# Tuning a minibinder against a DUF1540 protein

The target is a DUF1540 domain-containing protein from Lachnospiraceae, and the sequence here may be just one domain of it.

Target sequence: MTNLECSVRNCLYNEENRCCKGEIKVGGDEANRTEETCCRSFVERARNVYSNVSGQPSERLQVRCTAANCKYNDSWKCSASHIGIAGSNATNWEDTECSSFRLS

The site spreads mainly over strands and loops. It mixes charged target residues, including K21, K25, D29, E30, R40 and R64, with the aromatic rings of W76 and W93. The binder is a helical protein of 94 residues that meets this surface with its first two helices.

Starting design: DKLEKEIIKLQDEIFDFIWDIGEKLAKRYEKQGDKEKAARVARELTNAQNKFQRAINKDVDGEISAEEAIKKIKERKEEVKNLKFFEEAAKELQ

Modelled complex:
Amino acid sequence: MTNLECSVRNCLYNEENRCCKGEIKVGGDEANRTEETCCRSFVERARNVYSNVSGQPSERLQVRCTAANCKYNDSWKCSASHIGIAGSNATNWEDTECSSFRLS
Amino acid sequence: DKLEKEIIKLQDEIFDFIWDIGEKLAKRYEKQGDKEKAARVARELTNAQNKFQRAINKDVDGEISAEEAIKKIKERKEEVKNLKFFEEAAKELQ
């Protein structure tokens, strides 16, 4: 389990910089830089509708990650105790990133 | 709104399936000492997810009803299970 701070407030699952999903998927299988990672679990919040689709916001969740070049990646699981997801004003998953990525 | 939630749920199920199979396969190849095949699995997973994401986006953004979009996405969910790459991977995981 990893503590997550998510600054992507335009995500449907973002509640006060926490995530309402019990698990997120971080992409970037060939990433060498933070910008080459992403949150594949991102869903853009509808402009006229605010809803919590599922779950309660939590400080800790499971992070699955394909960024094998990250020092925290342990067989597609994040071993970091804390991570950040960034990408304010994102309109799709490509606009997000794991700000805690560290090239191993 | 209920239909939008169903679309999101179906998308999650498709991506969960792709990631579950890919993770198991990559771990199998790592256990066999084949790091190159494990890395290829991650690339192929990314390509598959991108392909299905684009297809789902077209279904949702199209000039079709939400009910029709859901029907198409359900068909795509079954198509994931029939991908040759993932069918071969499923056999490897037996």

All structures and changes in binding described here are computed, and none has been measured. Each step makes its substitutions in the best design so far and is compared with that design.

## Step 1: D16N/K77L

Q: Is D16N/K77L favourable or unfavourable for binding?

A: Strongly unfavourable in the prediction, so the starting design stays. On binder helix 1, D16 forms a salt bridge with target K25 while lying near the like charge of target E23. Asparagine removes that repulsion but keeps only a hydrogen bond to K25. Binder position 77, on helix 3, has no lasting target contact as lysine or leucine. The cost could come from the lost salt bridge or from an effect of K77L within the binder.

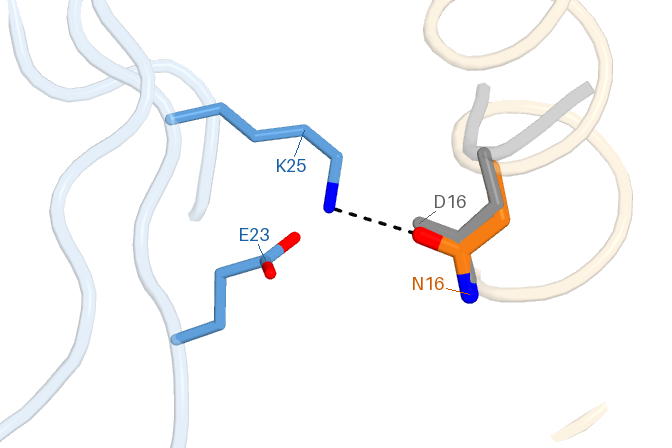
D16N beside target E23 and K25, with the old side chain gray, the new one orange and target residues blue. Each close-up shows one of several predicted models, with close polar atoms joined by dashes; the text goes by what most predictions agree on, which may be fewer bonds.

## Step 2: W19F/N50Q

Q: Does W19F/N50Q strengthen binding to the target?

A: No, predicted binding gets much weaker, and the pair is dropped. Binder W19, on helix 1, lies against target K25, R64, C65 and T66 and makes a backbone hydrogen bond with R64. Binder N50, on helix 2, hydrogen-bonds to target R40 and rests on target W93. The variant cannot be placed reliably, so its contacts are unknown. A smaller ring and a longer amide could each spoil the fit.

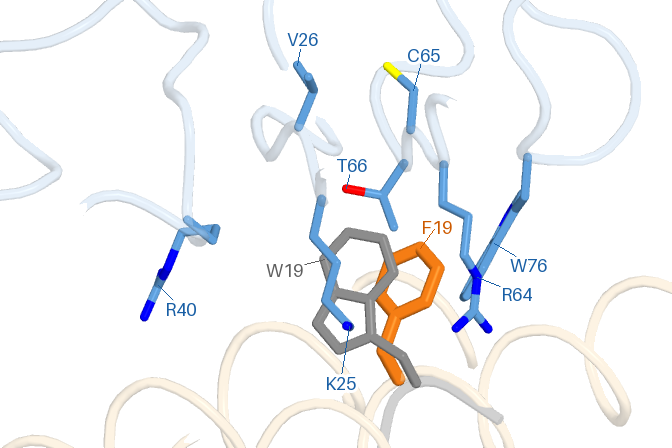
W19F overlaid on the earlier design's pose, near target K25, R64, C65 and T66.

## Step 3: E4G/I8L

Q: Does E4G/I8L leave affinity intact?

A: Predicted affinity actually increases, and both helix 1 substitutions are carried forward. Binder I8 only grazes target L12, Y13 and V43, whereas L8 settles against target V43, Y50 and V53. Leucine branches farther from the backbone, which may suit this hydrophobic patch. Binder E4 has no stable contact, and G4 just brushes target V49 and Y50. Elsewhere, binder D1 gains a backbone hydrogen bond with target S51, binder Q53 meets target W93, and binder R54 forms a salt bridge with target E94. Either substitution could be responsible.

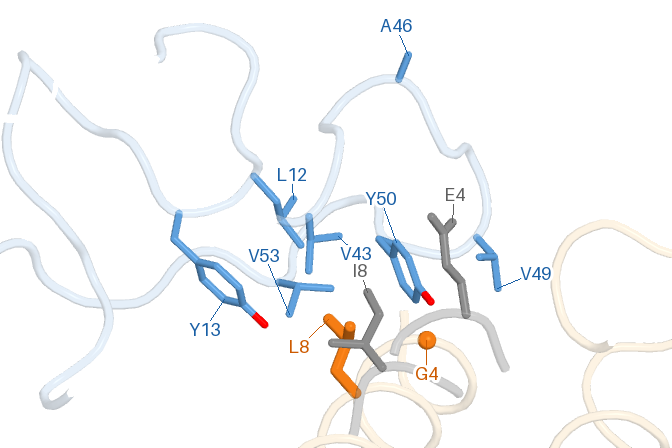
I8L and E4G near target L12, Y13, V43, V49, Y50 and V53.

## Step 4: W19L/L45Q

Q: Does W19L/L45Q damage binding?

A: It does; modelled binding suffers badly, and neither substitution is kept. Leucine replaces the broad binder ring that spans target K25 and R64 to T66. On binder helix 2, glutamine puts a polar group where L45 leans on target W76. No dependable pose emerges, so lost packing is only a plausible explanation.

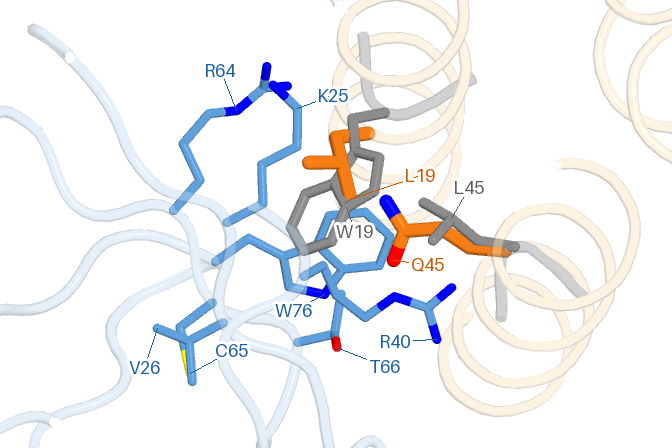
W19L and L45Q overlaid on the earlier design's pose, near target K25, R64, T66 and W76.

## Step 5: W19Y/E23W

Q: What's the binding verdict on W19Y/E23W?

A: Unfavourable: far weaker predicted binding, so the pair is set aside. Binder E23, on helix 1, forms salt bridges with target R64 and K77 and touches target W76. Tryptophan removes that charge and adds bulk, while the ring at binder position 19 shrinks. The variant's placement is too uncertain to show which matters more.

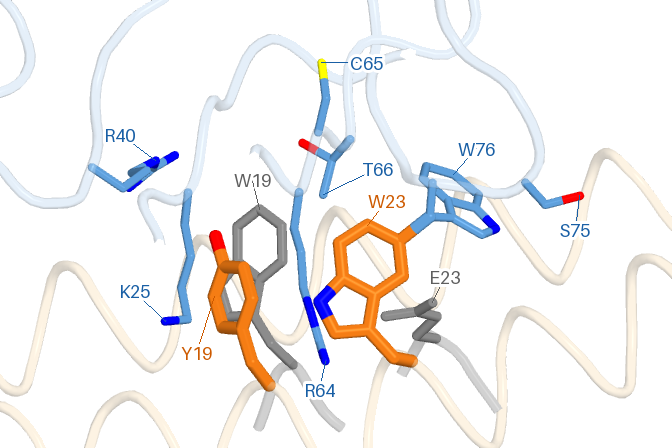
W19Y and E23W near target K25, R64, W76 and K77.

## Step 6: W19Y/D20A

Q: Which direction does binding move with W19Y/D20A?

A: Sharply downward in the prediction, and the best design so far stands. Binder Y19 still lies against target K25, R64 and T66, but lacks tryptophan's contact with C65 and its backbone hydrogen bond with R64. Next door, D20A removes a salt bridge to target R64. The salt bridges to target E30 and E94 also disappear, although binder G4 gains a backbone hydrogen bond with target V49. Both substitutions probably loosen the hold around target R64.

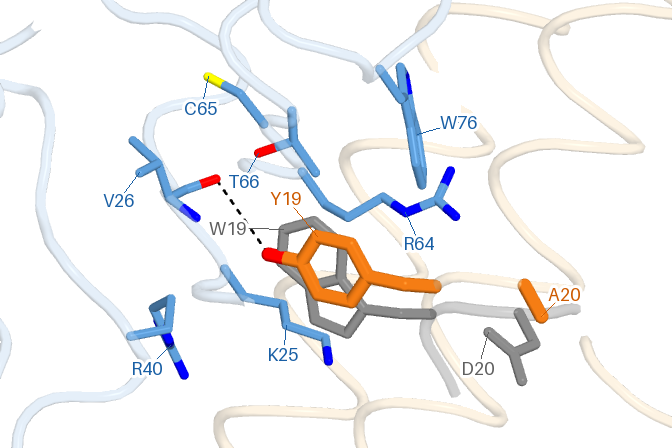
W19Y and D20A near target K25, R64, C65 and T66.

## Step 7: W19F/A42I

Q: Is W19F/A42I favourable or unfavourable?

A: Very unfavourable for computed binding, and it is discarded. Like tyrosine, binder F19 reaches target K25, R64 and T66 but misses C65 and the hydrogen bond. On binder helix 2, I42 presses against target D29, T66 and W76, which alanine only skims. That extra packing does not rescue the pair, and contacts with target Y50, S51 and V53 are lost near the binder's N-terminus.

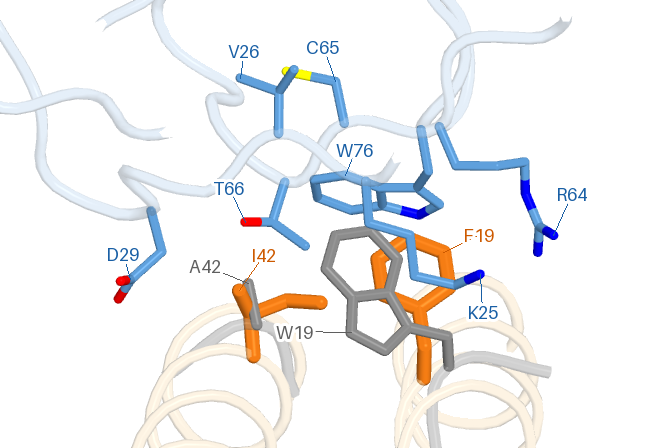
W19F and A42I near target K25, D29, R64, T66 and W76.

## Step 8: F15Q/W19E

Q: Does F15Q/W19E make binding stronger?

A: No, binding is predicted to be far weaker, and the pair is not kept. Binder F15 lightly touches target K25, one helical turn from binder W19. Making both aromatic residues polar leaves no trustworthy pose. Glutamate might seem a match for target K25 and R64, but their long hydrocarbon stems may be better served by a flat ring.

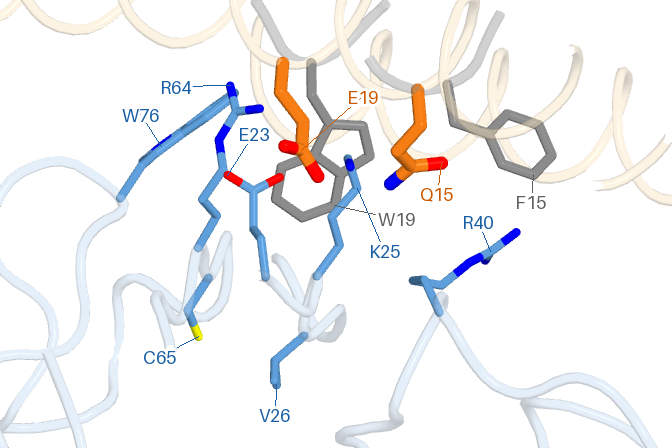
W19E and F15Q overlaid on the earlier design's pose, near target E23, K25 and R64.

## Step 9: F15P/A26I

Q: Is affinity preserved with F15P/A26I?

A: No, predicted affinity drops steeply, and both substitutions are left behind. Proline lacks the backbone hydrogen bond donor needed in the middle of binder helix 1. Farther along, binder A26 sits against target W76, where isoleucine may be too bulky. With no reliable pose, neither explanation can be checked.

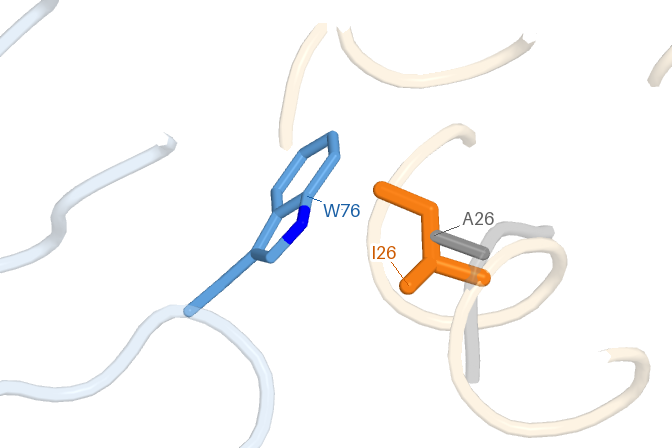
A26I overlaid on the earlier design's pose, beside target W76.

## Step 10: N50D/N57Q

Q: Does N50D/N57Q harm binding?

A: It doesn't; predicted binding improves, and this becomes the best design so far. On binder helix 2, D50 turns a hydrogen bond with target R40 into a salt bridge, adding a complementary charge with little change in shape. Binder Q57 rests on target R47, whereas N57 only grazes target W93. Binder Q53 also gains a hydrogen bond to the backbone of target R40, and packing on target K25 and T66 increases. The salt bridge is a likely contributor, though it is not tested alone.

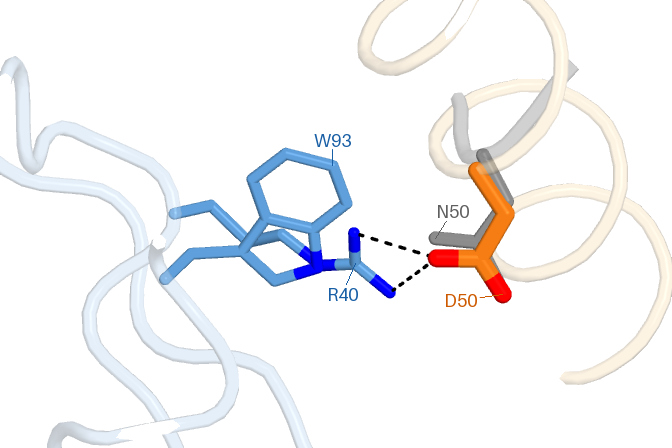
N50D beside target R40 and W93.

## Step 11: D16N/A90E

Q: What's the verdict on D16N/A90E?

A: Indifferent: no real change in predicted binding, so it is not adopted. Binder N16 again trades the salt bridge with target K25 for a hydrogen bond and removes the like charge near target E23. Binder position 90, on helix 4, has no lasting target contact either way. This casts suspicion on K77L in step 1, although the surrounding design has changed since then.

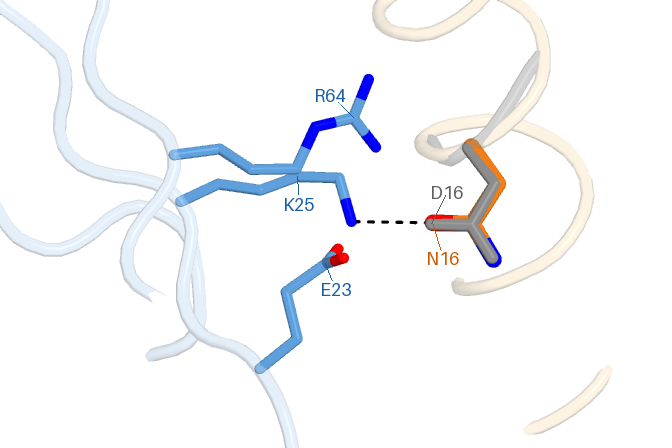
D16N near target E23, K25 and R64.

## Step 12: Q49V/A66K

Q: Which way does Q49V/A66K move binding?

A: Downward in the model, so the pair is dropped. On binder helix 2, valine keeps glutamine's packing against target R40. On binder helix 3, K66 lies against target V49 and hydrogen-bonds to its backbone, where alanine hardly reaches. However, binder W19 loses its contact with target C65 and its hydrogen bond with target R64, and binder E30 loses its bond to target S75. These losses may outweigh the gain.

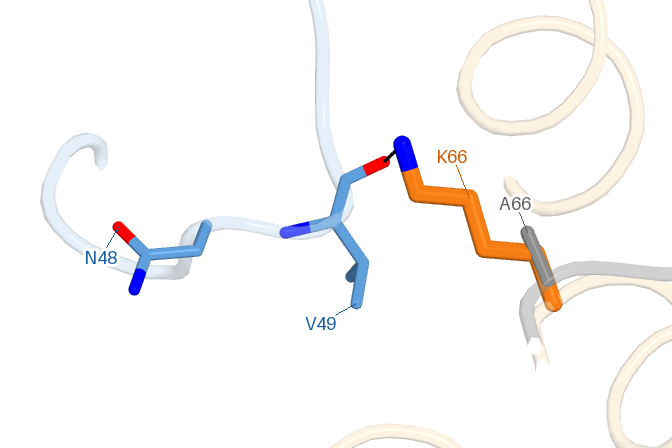
A66K beside target N48 and V49.

## Step 13: E36A/A39R

Q: Does E36A/A39R count as favourable or unfavourable?

A: Neither; it looks neutral in the prediction and is not carried forward. Neither original residue, both on binder helix 2, holds a steady contact with the target. Afterwards, binder R39 hydrogen-bonds to target N69, and binder R43 gains a salt bridge with target D29. Polar contacts at the rim may add little because water competes for them.

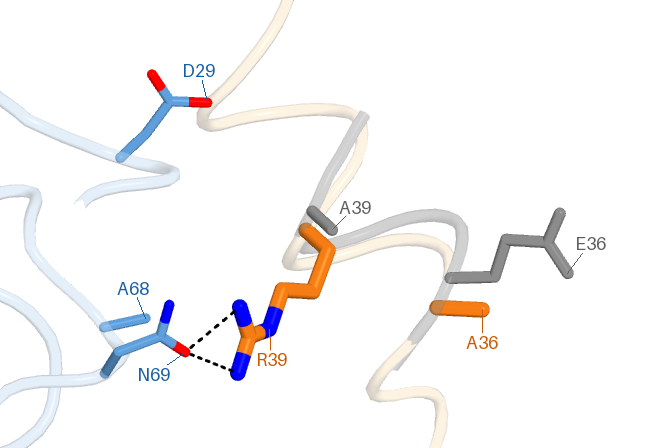
A39R and E36A with target D29, A68 and N69.

## Step 14: E23L/D61L

Q: Does E23L/D61L strengthen binding?

A: Yes, it strengthens predicted binding, and both substitutions are kept. Binder L23 gives up glutamate's salt bridges to target R64 and K77 and nestles against target R64 and W76. On binder helix 2, L61 loses a salt bridge to target R47 with no stable contact in its place. Binder D16 picks up a salt bridge with target R64, and binder L8 reaches target L12. Nonpolar packing beside target W76 may explain the gain, but D61L could contribute too. Binder W19 loses its backbone hydrogen bond here, suggesting that this bond is dispensable.

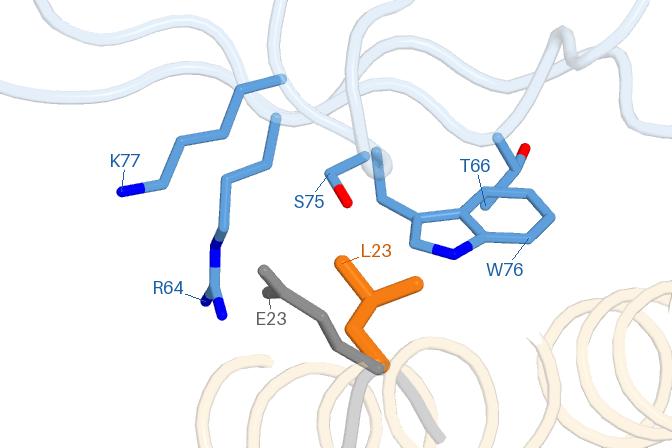
E23L near target R64, W76 and K77.

## Step 15: R43Q/Q53I

Q: Does R43Q/Q53I leave affinity intact?

A: No, computed affinity falls a long way, and the pair is discarded. On binder helix 2, R43 forms salt bridges with target D29 and E30, which neutral glutamine scarcely touches. Binder Q53 hydrogen-bonds to target R40, including its backbone, and rests on target W93. Isoleucine keeps only that packing. Binder L8 also loses target V43 and Y50, so the damage seems to spread beyond the missing polar contacts.

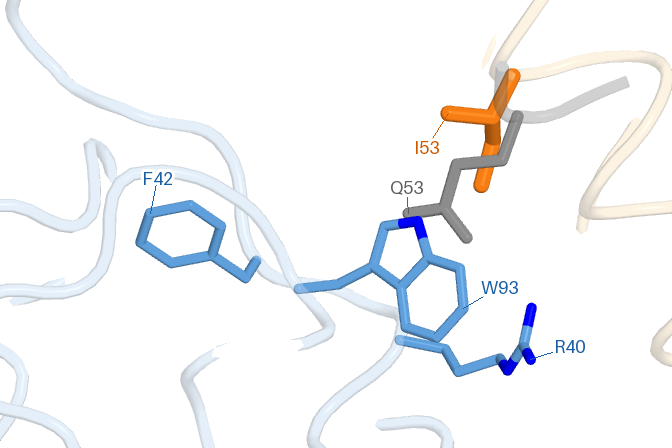
Q53I near target R40, F42 and W93.

## Step 16: F15Y/Q53F

Q: Is binding damaged by F15Y/Q53F?

A: It is; predicted binding suffers heavily, and neither substitution stays. Binder F53, like isoleucine, touches target W93 but cannot make glutamine's hydrogen bonds to target R40. Binder Y15 only brushes target K25, where phenylalanine packs against it, and binder L8 again loses target V43 and Y50. Together with step 15, this suggests that binder position 53 needs its amide.

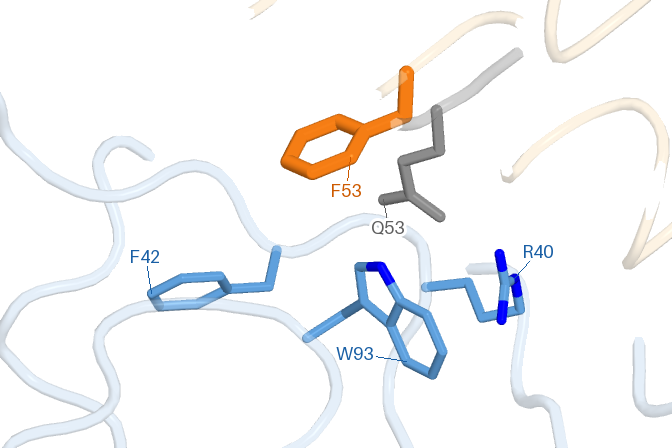
Q53F near target R40, F42 and W93.

## Step 17: K5N/K27S

Q: What's the binding verdict on K5N/K27S?

A: Indifferent: modelled binding is about the same, and the best design so far stands. Binder position 5, on helix 1, only skims the target loop around N52 with either side chain. Binder K27 lies against target W76, while the shorter serine just grazes target S75 and W76. Neither lysine appears to carry much of the interface.

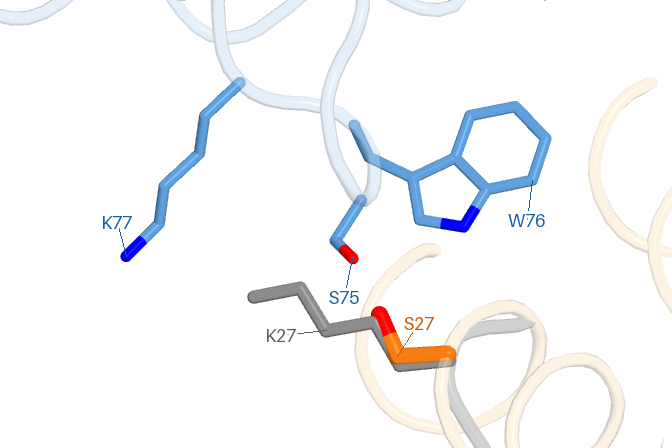
K27S near target S75, W76 and K77.

## Step 18: K5P/F15L

Q: Where does binding go with K5P/F15L?

A: Downward, by prediction, so the pair is not kept. Binder P5 loses lysine's faint contacts with target N52 and S54. Binder L15 still rests on target K25, but neighbouring binder D16 loses its salt bridge to target R64. Proline may disturb helix 1, or leucine may fit less well than the ring; the contacts do not settle it.

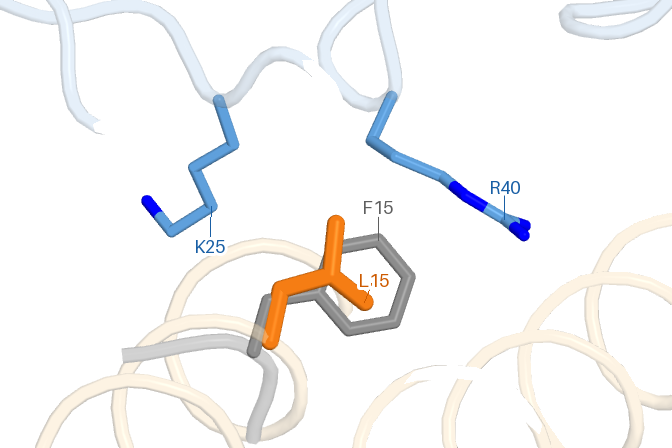
F15L near target K25 and R40.

## Step 19: W19E/E30Y

Q: Is W19E/E30Y favourable or unfavourable for binding?

A: Highly unfavourable in the prediction, and it is set aside. Binder E30, on helix 1, touches and hydrogen-bonds to target W76. What tyrosine does there is unknown, because the variant has no credible pose. Removing the binder's W19 ring from target K25, R64, C65 and T66 is the likelier cause, given the other substitutions at that position.

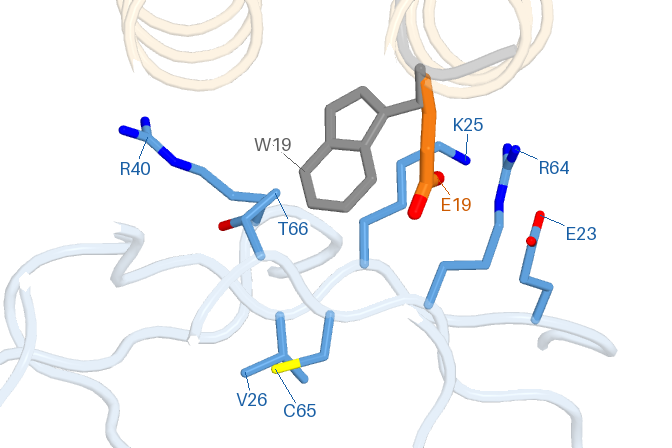
W19E overlaid on the earlier design's pose, near target K25, R64, C65 and T66.

## What this target wants from a binder

The best design overall comes from step 14 and carries E4G/I8L/E23L/N50D/N57Q/D61L. It is predicted to bind far better than the starting design, with a confidently modelled interface.

Final design: DKLGKEILKLQDEIFDFIWDIGLKLAKRYEKQGDKEKAARVARELTNAQDKFQRAIQKDVLGEISAEEAIKKIKERKEEVKNLKFFEEAAKELQ

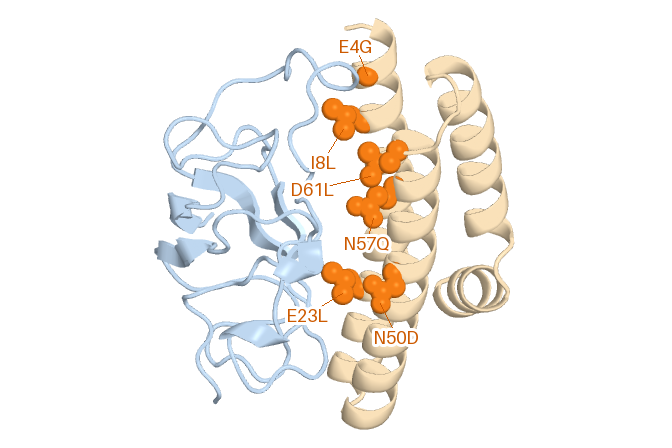
The final complex, with the target pale blue, the binder pale orange and side chains that differ from the start as orange spheres.

On binder helix 1, the predictions favour tryptophan at position 19, spread across target K25, R64, C65 and T66. Every variant with phenylalanine, tyrosine, leucine or glutamate there fares far worse, although each carries a second substitution. Around it, binder D12, D16 and D20 pair with the basic target residues K21, K25 and R64, and binder F15 rests on K25. The favoured design also has leucine at position 8 for target L12, V43 and Y50, and leucine at 23 for target R64 and W76.

On binder helix 2, the predictions favour matched polar groups: R43 for target D29 and E30, D50 and Q53 for target R40, and R54 for target E94.

They argue against shrinking binder W19, making position 53 hydrophobic or putting proline in helix 1, and extra polar contacts at the rim bring no predicted gain here. Because all substitutions come in pairs, each preference for a single position remains an inference.